Engineer: The target is the Mth938 domain-containing protein from Bos taurus, and the site consists mostly of loops. The binder is a 65-residue minibinder.

Target sequence: MSSPEIASLSWGQMKVQGSTKIYKDCKVWPGGSRDWDWRETGTEHSPGVQPADVEEVVEKGVQILVIGRGMSEALKVPPSTVEYLKKKGIDVRVLQTEQAVKEYNALATQGIRVGGVFHSTC

Starting design: SRAVEEMLRDPAVNPEMRRAVAEMRRRGVLGAEGFSREGIERFFAAYPSPNAPLLRAVFLELLFQ

In silico complex, binder last:
Amino acid sequence: MSSPEIASLSWGQMKVQGSTKIYKDCKVWPGGSRDWDWRETGTEHSPGVQPADVEEVVEKGVQILVIGRGMSEALKVPPSTVEYLKKKGIDVRVLQTEQAVKEYNALATQGIRVGGVFHSTC
Amino acid sequence: SRAVEEMLRDPAVNPEMRRAVAEMRRRGVLGAEGFSREGIERFFAAYPSPNAPLLRAVFLELLFQ
Repeated sequence: MSSPEIASLSWGQMKVQGSTKIYKDCKVWPGGSRDWDWRETGTEHSPGVQPADVEEVVEKGVQILVIGRGMSEALKVPPSTVEYLKKKGIDVRVLQTEQAVKEYNALATQGIRVGGVFHSTC
Repeated sequence: SRAVEEMLRDPAVNPEMRRAVAEMRRRGVLGAEGFSREGIERFFAAYPSPNAPLLRAVFLELLFQ
């Protein structure tokens, strides 16, 4: 399955190719996407993204995982999450969400198995 | 929450929230350098909009859940 492109991004709203949903926070992987519900893992803006938040995407089999850390970069990505991904052999890209979407779509267009977790508000 | 997500889709709320967030970022209240509840509370207390209490509530929910 190929990585779906992110069809649009605006503050608080994301659309992913192949999905009818409008996401605020989303997970994306080769062949799918869904809501990224921070209540499932207890994530907050600080200390930020946890290994549990990315585990589902990792298990889908990705070479690169892109993290969109918010439109104002308020979402932290602690070293423990980066190290978790490195131990899985995954190249992690942590970016402001507009840049994250551009990077993700460029990789997806190249046919790379890229996944991501994206925060589209602050 | 779903209520907050629905408010973000409201065309009366989303553009004003975007403007408030841009102003917070410009003043250094919010960004990669960090933030605090106190700083955000002060920002909205002085924000010149009748919607400031609503924007404050929505924004704090988005940030602190």

Analyst: The binder's helices gather around the target's Trp11, while its loop lies along the target's Ser72 and Ala74. All structures and outcomes here are computed, with no experimental measurement behind them.

Engineer: How does the first candidate, G31T with F35Y, compare?

Analyst: In the binder's loop, Gly31 grazes target Ser72, Glu73 and Ala74, and Phe35 rests against target His45 and Ala74. Predicted binding is about the same, so the start remains the working design. Thr31 grazes only Ser72, and Tyr35 keeps only Ala74. New packing between binder Arg18 and target Ser10 may compensate.

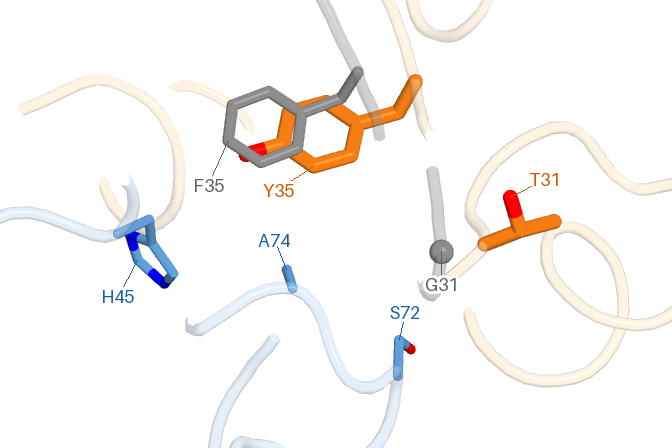
F35Y and G31T near target His45, Ser72 and Ala74, with old side chains gray, new ones orange and target residues blue. In every panel, a dashed line is a polar contact in that particular model; the text goes by what most predictions agree on, which may be fewer bonds.

Engineer: What about F59V, in helix 4?

Analyst: Binder Phe59 lies against the target's terminal Cys122. With valine, predicted binding is far stronger, and this becomes the working design. Val59 has no steady target contact, but binder Arg18 gains a salt bridge to target Glu98, and binder Ala32 a backbone hydrogen bond with target Ser72. Removing the bulky ring probably lets the binder settle better.

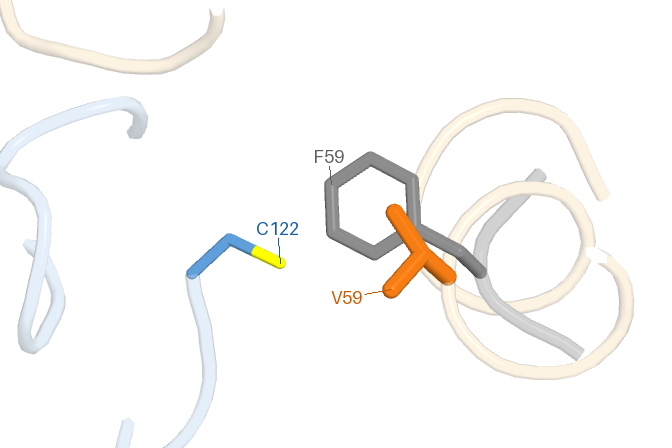
F59V beside target Cys122.

Engineer: And R9F with M17L?

Analyst: Binder Arg9, in helix 1, touches target Gln13 and hydrogen-bonds to the backbone of target Ile22; Met17, in helix 2, meets target Trp11. The pair is computed to be highly unfavorable and is dropped. No reliable bound arrangement emerges. Losing arginine's hydrogen bond could matter, though neither mutation is isolated.

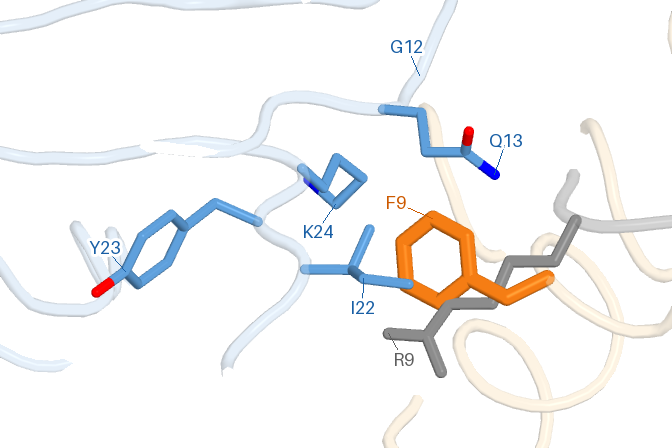
R9F with target Gln13, Ile22 and their neighbors.

Engineer: What does L30V do?

Analyst: Leu30, in the binder's loop, contacts target Cys122. Predicted binding is much weaker, so leucine stays. Val30 only skims target Ser72, Ala74 and Cys122, and binder Ala32 loses its backbone bond to Ser72. A shorter side chain that branches near the backbone may both lack reach and disturb the loop.

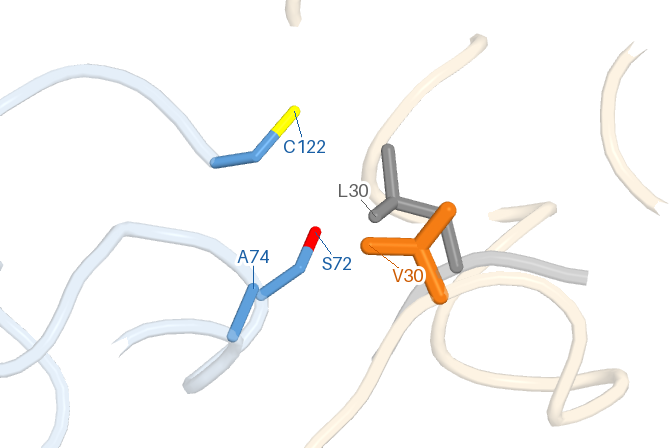
L30V among target Ser72, Ala74 and Cys122.

Engineer: How about R18Y and V21Y, in helix 2?

Analyst: Both original residues lean on target Trp11, and Arg18 also pairs with target Glu98. This candidate is computed to be very unfavorable, leaving the working design unchanged. The binder cannot be placed with confidence; perhaps two large rings overcrowd the tryptophan.

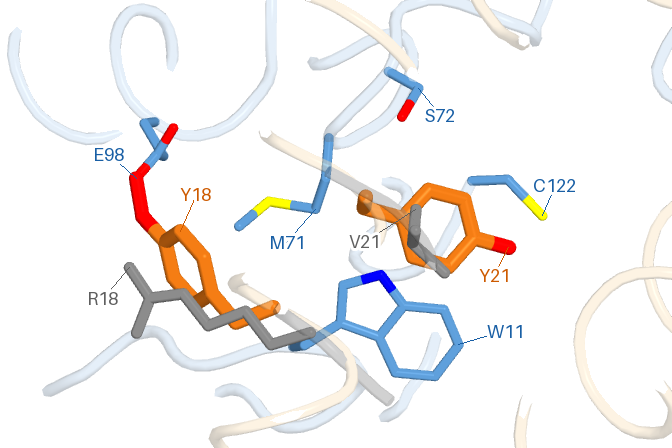
R18Y and V21Y with target Trp11, Met71 and Glu98.

Engineer: What happens with L8Q and G31S?

Analyst: Binder Leu8 touches target Trp11 and makes a backbone hydrogen bond to target Gln13, while Gly31 brushes the target's Ser72 loop. Predicted binding hardly changes, and neither mutation is kept. The binder shifts: Gln8 meets target Ile22, and Ser31 stays peripheral. Binder Asn14 trades its bond to Trp11 for one to Gln13, and binder Arg18 loses its salt bridge. Gains and losses appear to cancel.

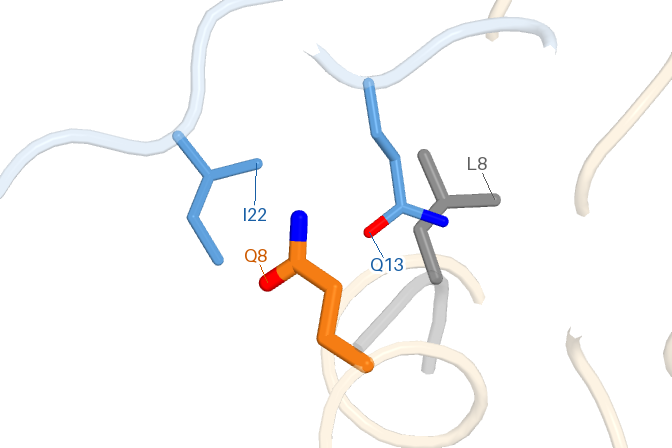
L8Q near target Gln13 and Ile22, with the old binder laid onto the new pose.

Engineer: And R18M together with L62D?

Analyst: Binder Arg18 contacts target Trp11 and Glu98; Leu62, in helix 4, sits against target Trp11, Lys24 and Thr121. Predicted binding is far stronger, and both mutations enter the working design. Met18 gives up the salt bridge but nestles against target Trp11, Met71 and Glu98. Asp62 hydrogen-bonds to target Thr121 and the backbone of Cys122. Flexible nonpolar packing and polar bonding plausibly suit these respective patches, but the credit cannot be divided.

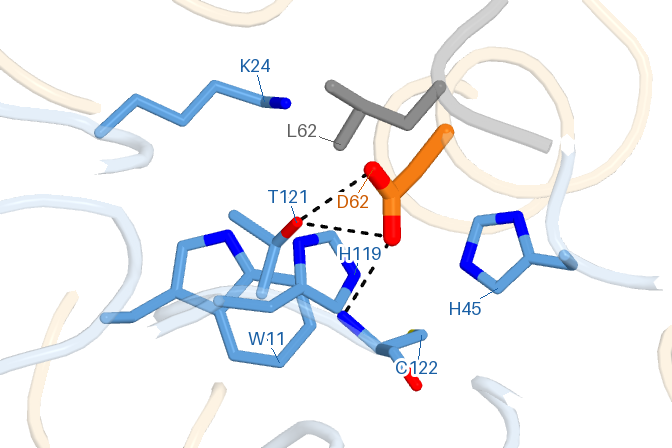
L62D with target Trp11, Lys24, Thr121 and Cys122.

Engineer: How does G31T fare with A32P?

Analyst: Both binder loop residues make only glancing contact, Gly31 with target Ser72 through Ala74, and Ala32 with target Arg69, Ser72 and Glu73. The combination is computed to be strongly unfavorable and is set aside. There is no dependable pose to explain it. Threonine is tolerated in the first candidate, so two adjacent restrictive residues may be what strains the loop.

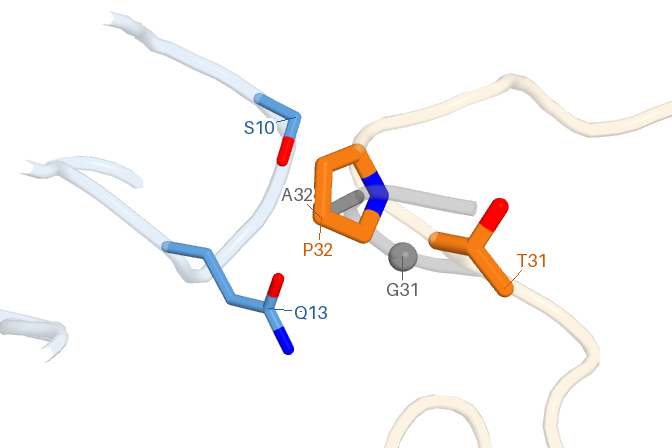
A32P and G31T with target Ser10 and Gln13, the old binder overlaid on the new pose.

Engineer: What about N14L with L30E?

Analyst: Binder Asn14, in helix 2, lies against target Trp11 and hydrogen-bonds to its backbone; Leu30 now rests on target Ser72. Predicted binding becomes far weaker, so both originals stay. The bound arrangement is uncertain. Leucine's side chain cannot hydrogen-bond, and glutamate puts charge at a packing position, so either could be responsible.

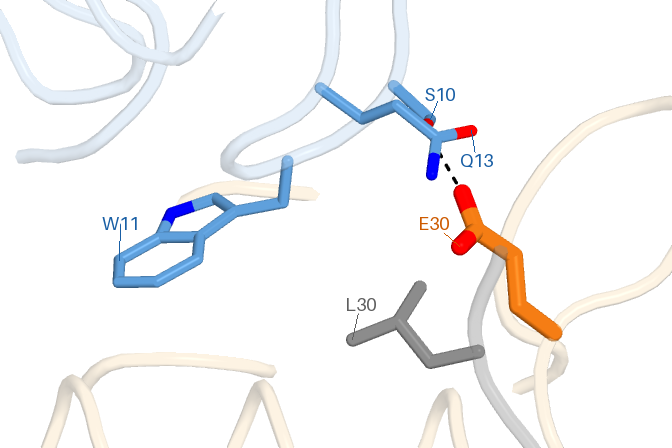
L30E with target Ser10, Trp11 and Gln13, the old binder superimposed on the new pose.

Engineer: And V21L plus L63H?

Analyst: Binder Val21 fits against target Trp11, Met71 and Ser72, and Leu63, in helix 4, against target His45 and Cys122. Predicted binding is slightly weaker, and the working design stands. Leu21 retains only Trp11, while His63 touches Cys122 and hydrogen-bonds to Ser72. Binder Arg25 loses its salt bridge to target Glu73, and the new bond may not quite repay these losses.

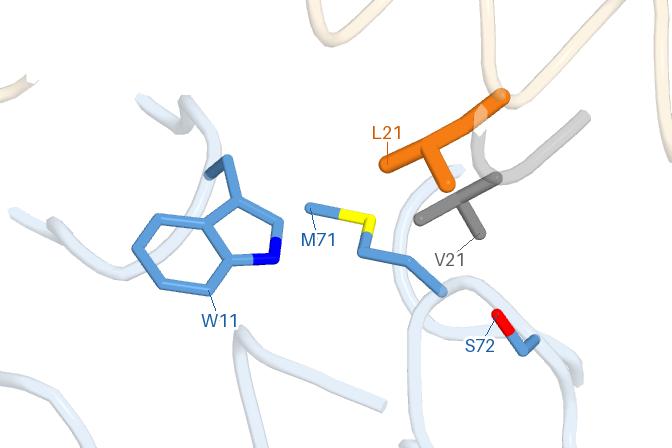
V21L beside target Trp11, Met71 and Ser72.

Engineer: What comes of M17L with M18R?

Analyst: Both binder methionines touch target Trp11, and Met18 also reaches target Met71 and Glu98. The pair is computed to be unfavorable and is not carried forward. Leu17 still meets Trp11. Arg18 restores the Glu98 salt bridge and bonds to the backbone of target Leu9, but leaves Trp11. Covering the tryptophan may be worth more than those polar links.

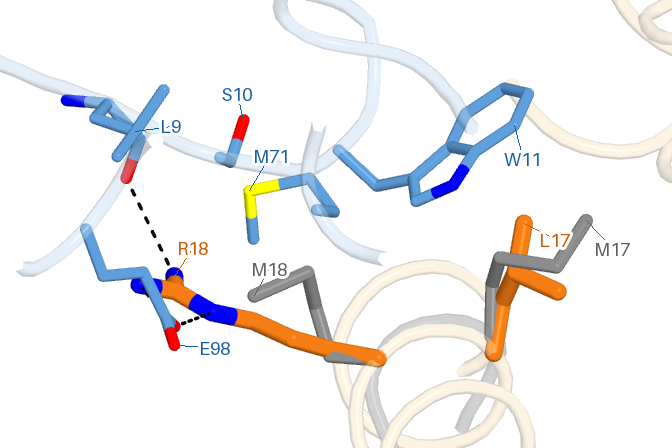
M18R and M17L with target Leu9, Trp11, Met71 and Glu98.

Engineer: How about V4L with A32P?

Analyst: Binder Val4, in helix 1, has no steady target contact, and Ala32 just brushes target Arg69, Ser72 and Glu73. Predicted binding is stronger, making this the working design. Leu4 reaches target Trp11 and Lys24, Pro32 rests on Glu73, and binder Asp62 gains a salt bridge to Lys24. Leucine's extra length may help, and proline seems acceptable with Gly31 beside it, though their contributions are not separated.

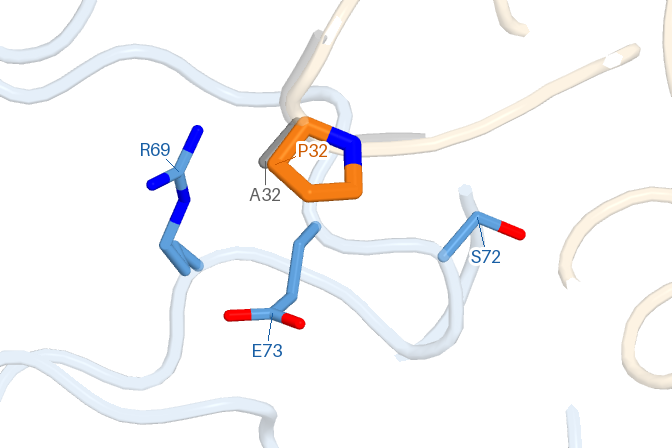
A32P near target Arg69, Ser72 and Glu73.

Engineer: What do M7E and L8H do in helix 1?

Analyst: Binder Met7 lightly touches target Trp11, and Leu8 lies against target Gln13. Together the mutations are computed to be very unfavorable, so neither stays. Glu7 finds no steady partner, His8 moves onto Trp11, and binder Leu4 and Val58 lose target Lys24 and Trp11, respectively. Added polarity may unsettle the nonpolar cluster, although polar Gln8 is tolerated in an earlier candidate.

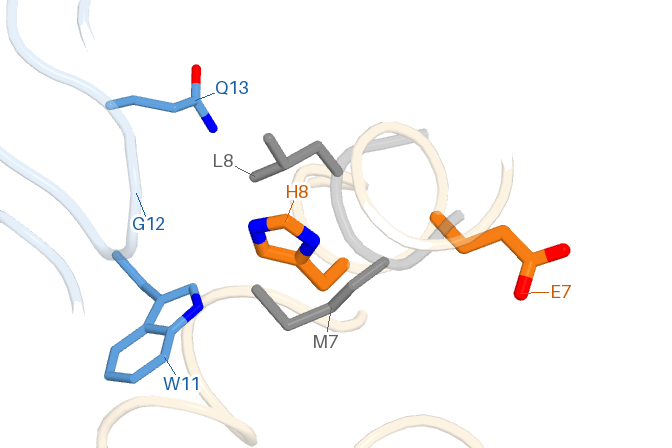
L8H and M7E with target Trp11, Gly12 and Gln13.

Engineer: And M18R with G31D?

Analyst: Binder Met18 contacts target Trp11 and Met71, while Gly31 skims target Ser72 through Ala74. Predicted binding is much weaker, and the working design holds. Arg18 exchanges that packing for a salt bridge to target Glu98, and Asp31 makes no steady contact. Lost packing is a plausible cause, as is placing an acid near target Glu73.

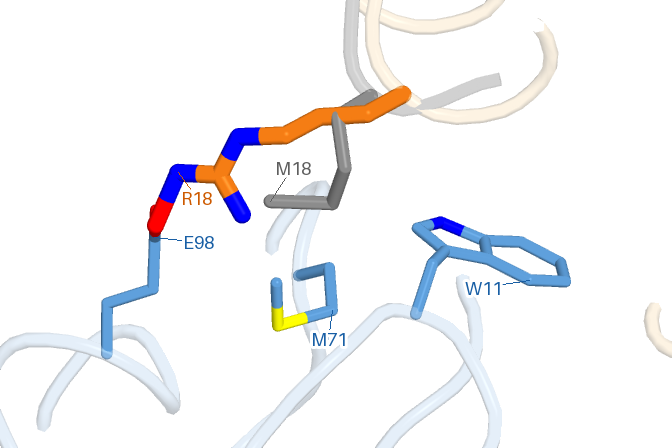
M18R among target Trp11, Met71 and Glu98.

Engineer: What about P32K with D62I?

Analyst: Binder Pro32 rests on target Glu73, and Asp62 bonds with target Lys24, Thr121 and Cys122. This candidate is computed to be highly unfavorable and is dropped. The binder shifts, with Lys32 near the like charge of target Arg69. Ile62 contacts target Trp11 and Lys24, with a backbone hydrogen bond to the latter, while binder Asn14 loses its bond to Trp11. Repulsion and the loss of aspartate's network could both contribute.

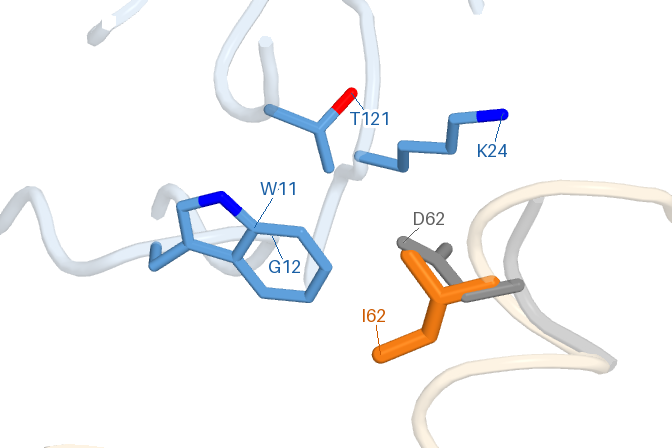
D62I near target Trp11, Lys24 and Thr121, with the old binder laid onto the new pose.

Engineer: Which design ranks highest overall?

Analyst: The one carrying V4L, R18M, A32P, F59V and L62D. Its predicted binding is far stronger than the start's, and its interface is modelled with confidence.

Final design: SRALEEMLRDPAVNPEMMRAVAEMRRRGVLGPEGFSREGIERFFAAYPSPNAPLLRAVVLEDLFQ

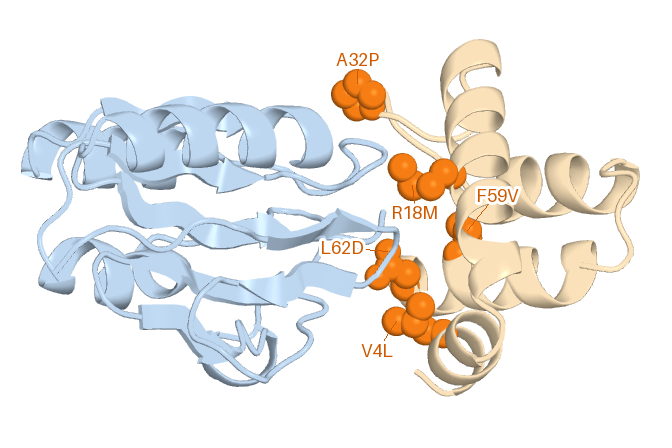
The whole final complex, with the target pale blue, the binder pale orange and side chains that differ from the start as orange spheres.

Engineer: So what does this target want from a binder?

Analyst: The predictions favor surrounding target Trp11 with nonpolar side chains, here binder Leu4, Met17, Met18, Val21 and Val58, while binder Asn14 hydrogen-bonds to its backbone. Near the target's terminus, they favor a small binder Val59, a nonpolar Leu63, and an Asp62 that links target Lys24, Thr121 and Cys122. Along the target's Ser72 loop, the preferred design packs with Leu30, Pro32 and Phe35, keeps Gly31, and pairs Arg25 with target Glu73.

The clearest things to avoid in the binder are phenylalanine at 59 and valine at 30, each judged alone. Paired mutations also argue against tyrosines at 18 and 21, threonine at 31 beside proline, new charges at 30 through 32, and trading methionine's packing at 18 for a salt bridge.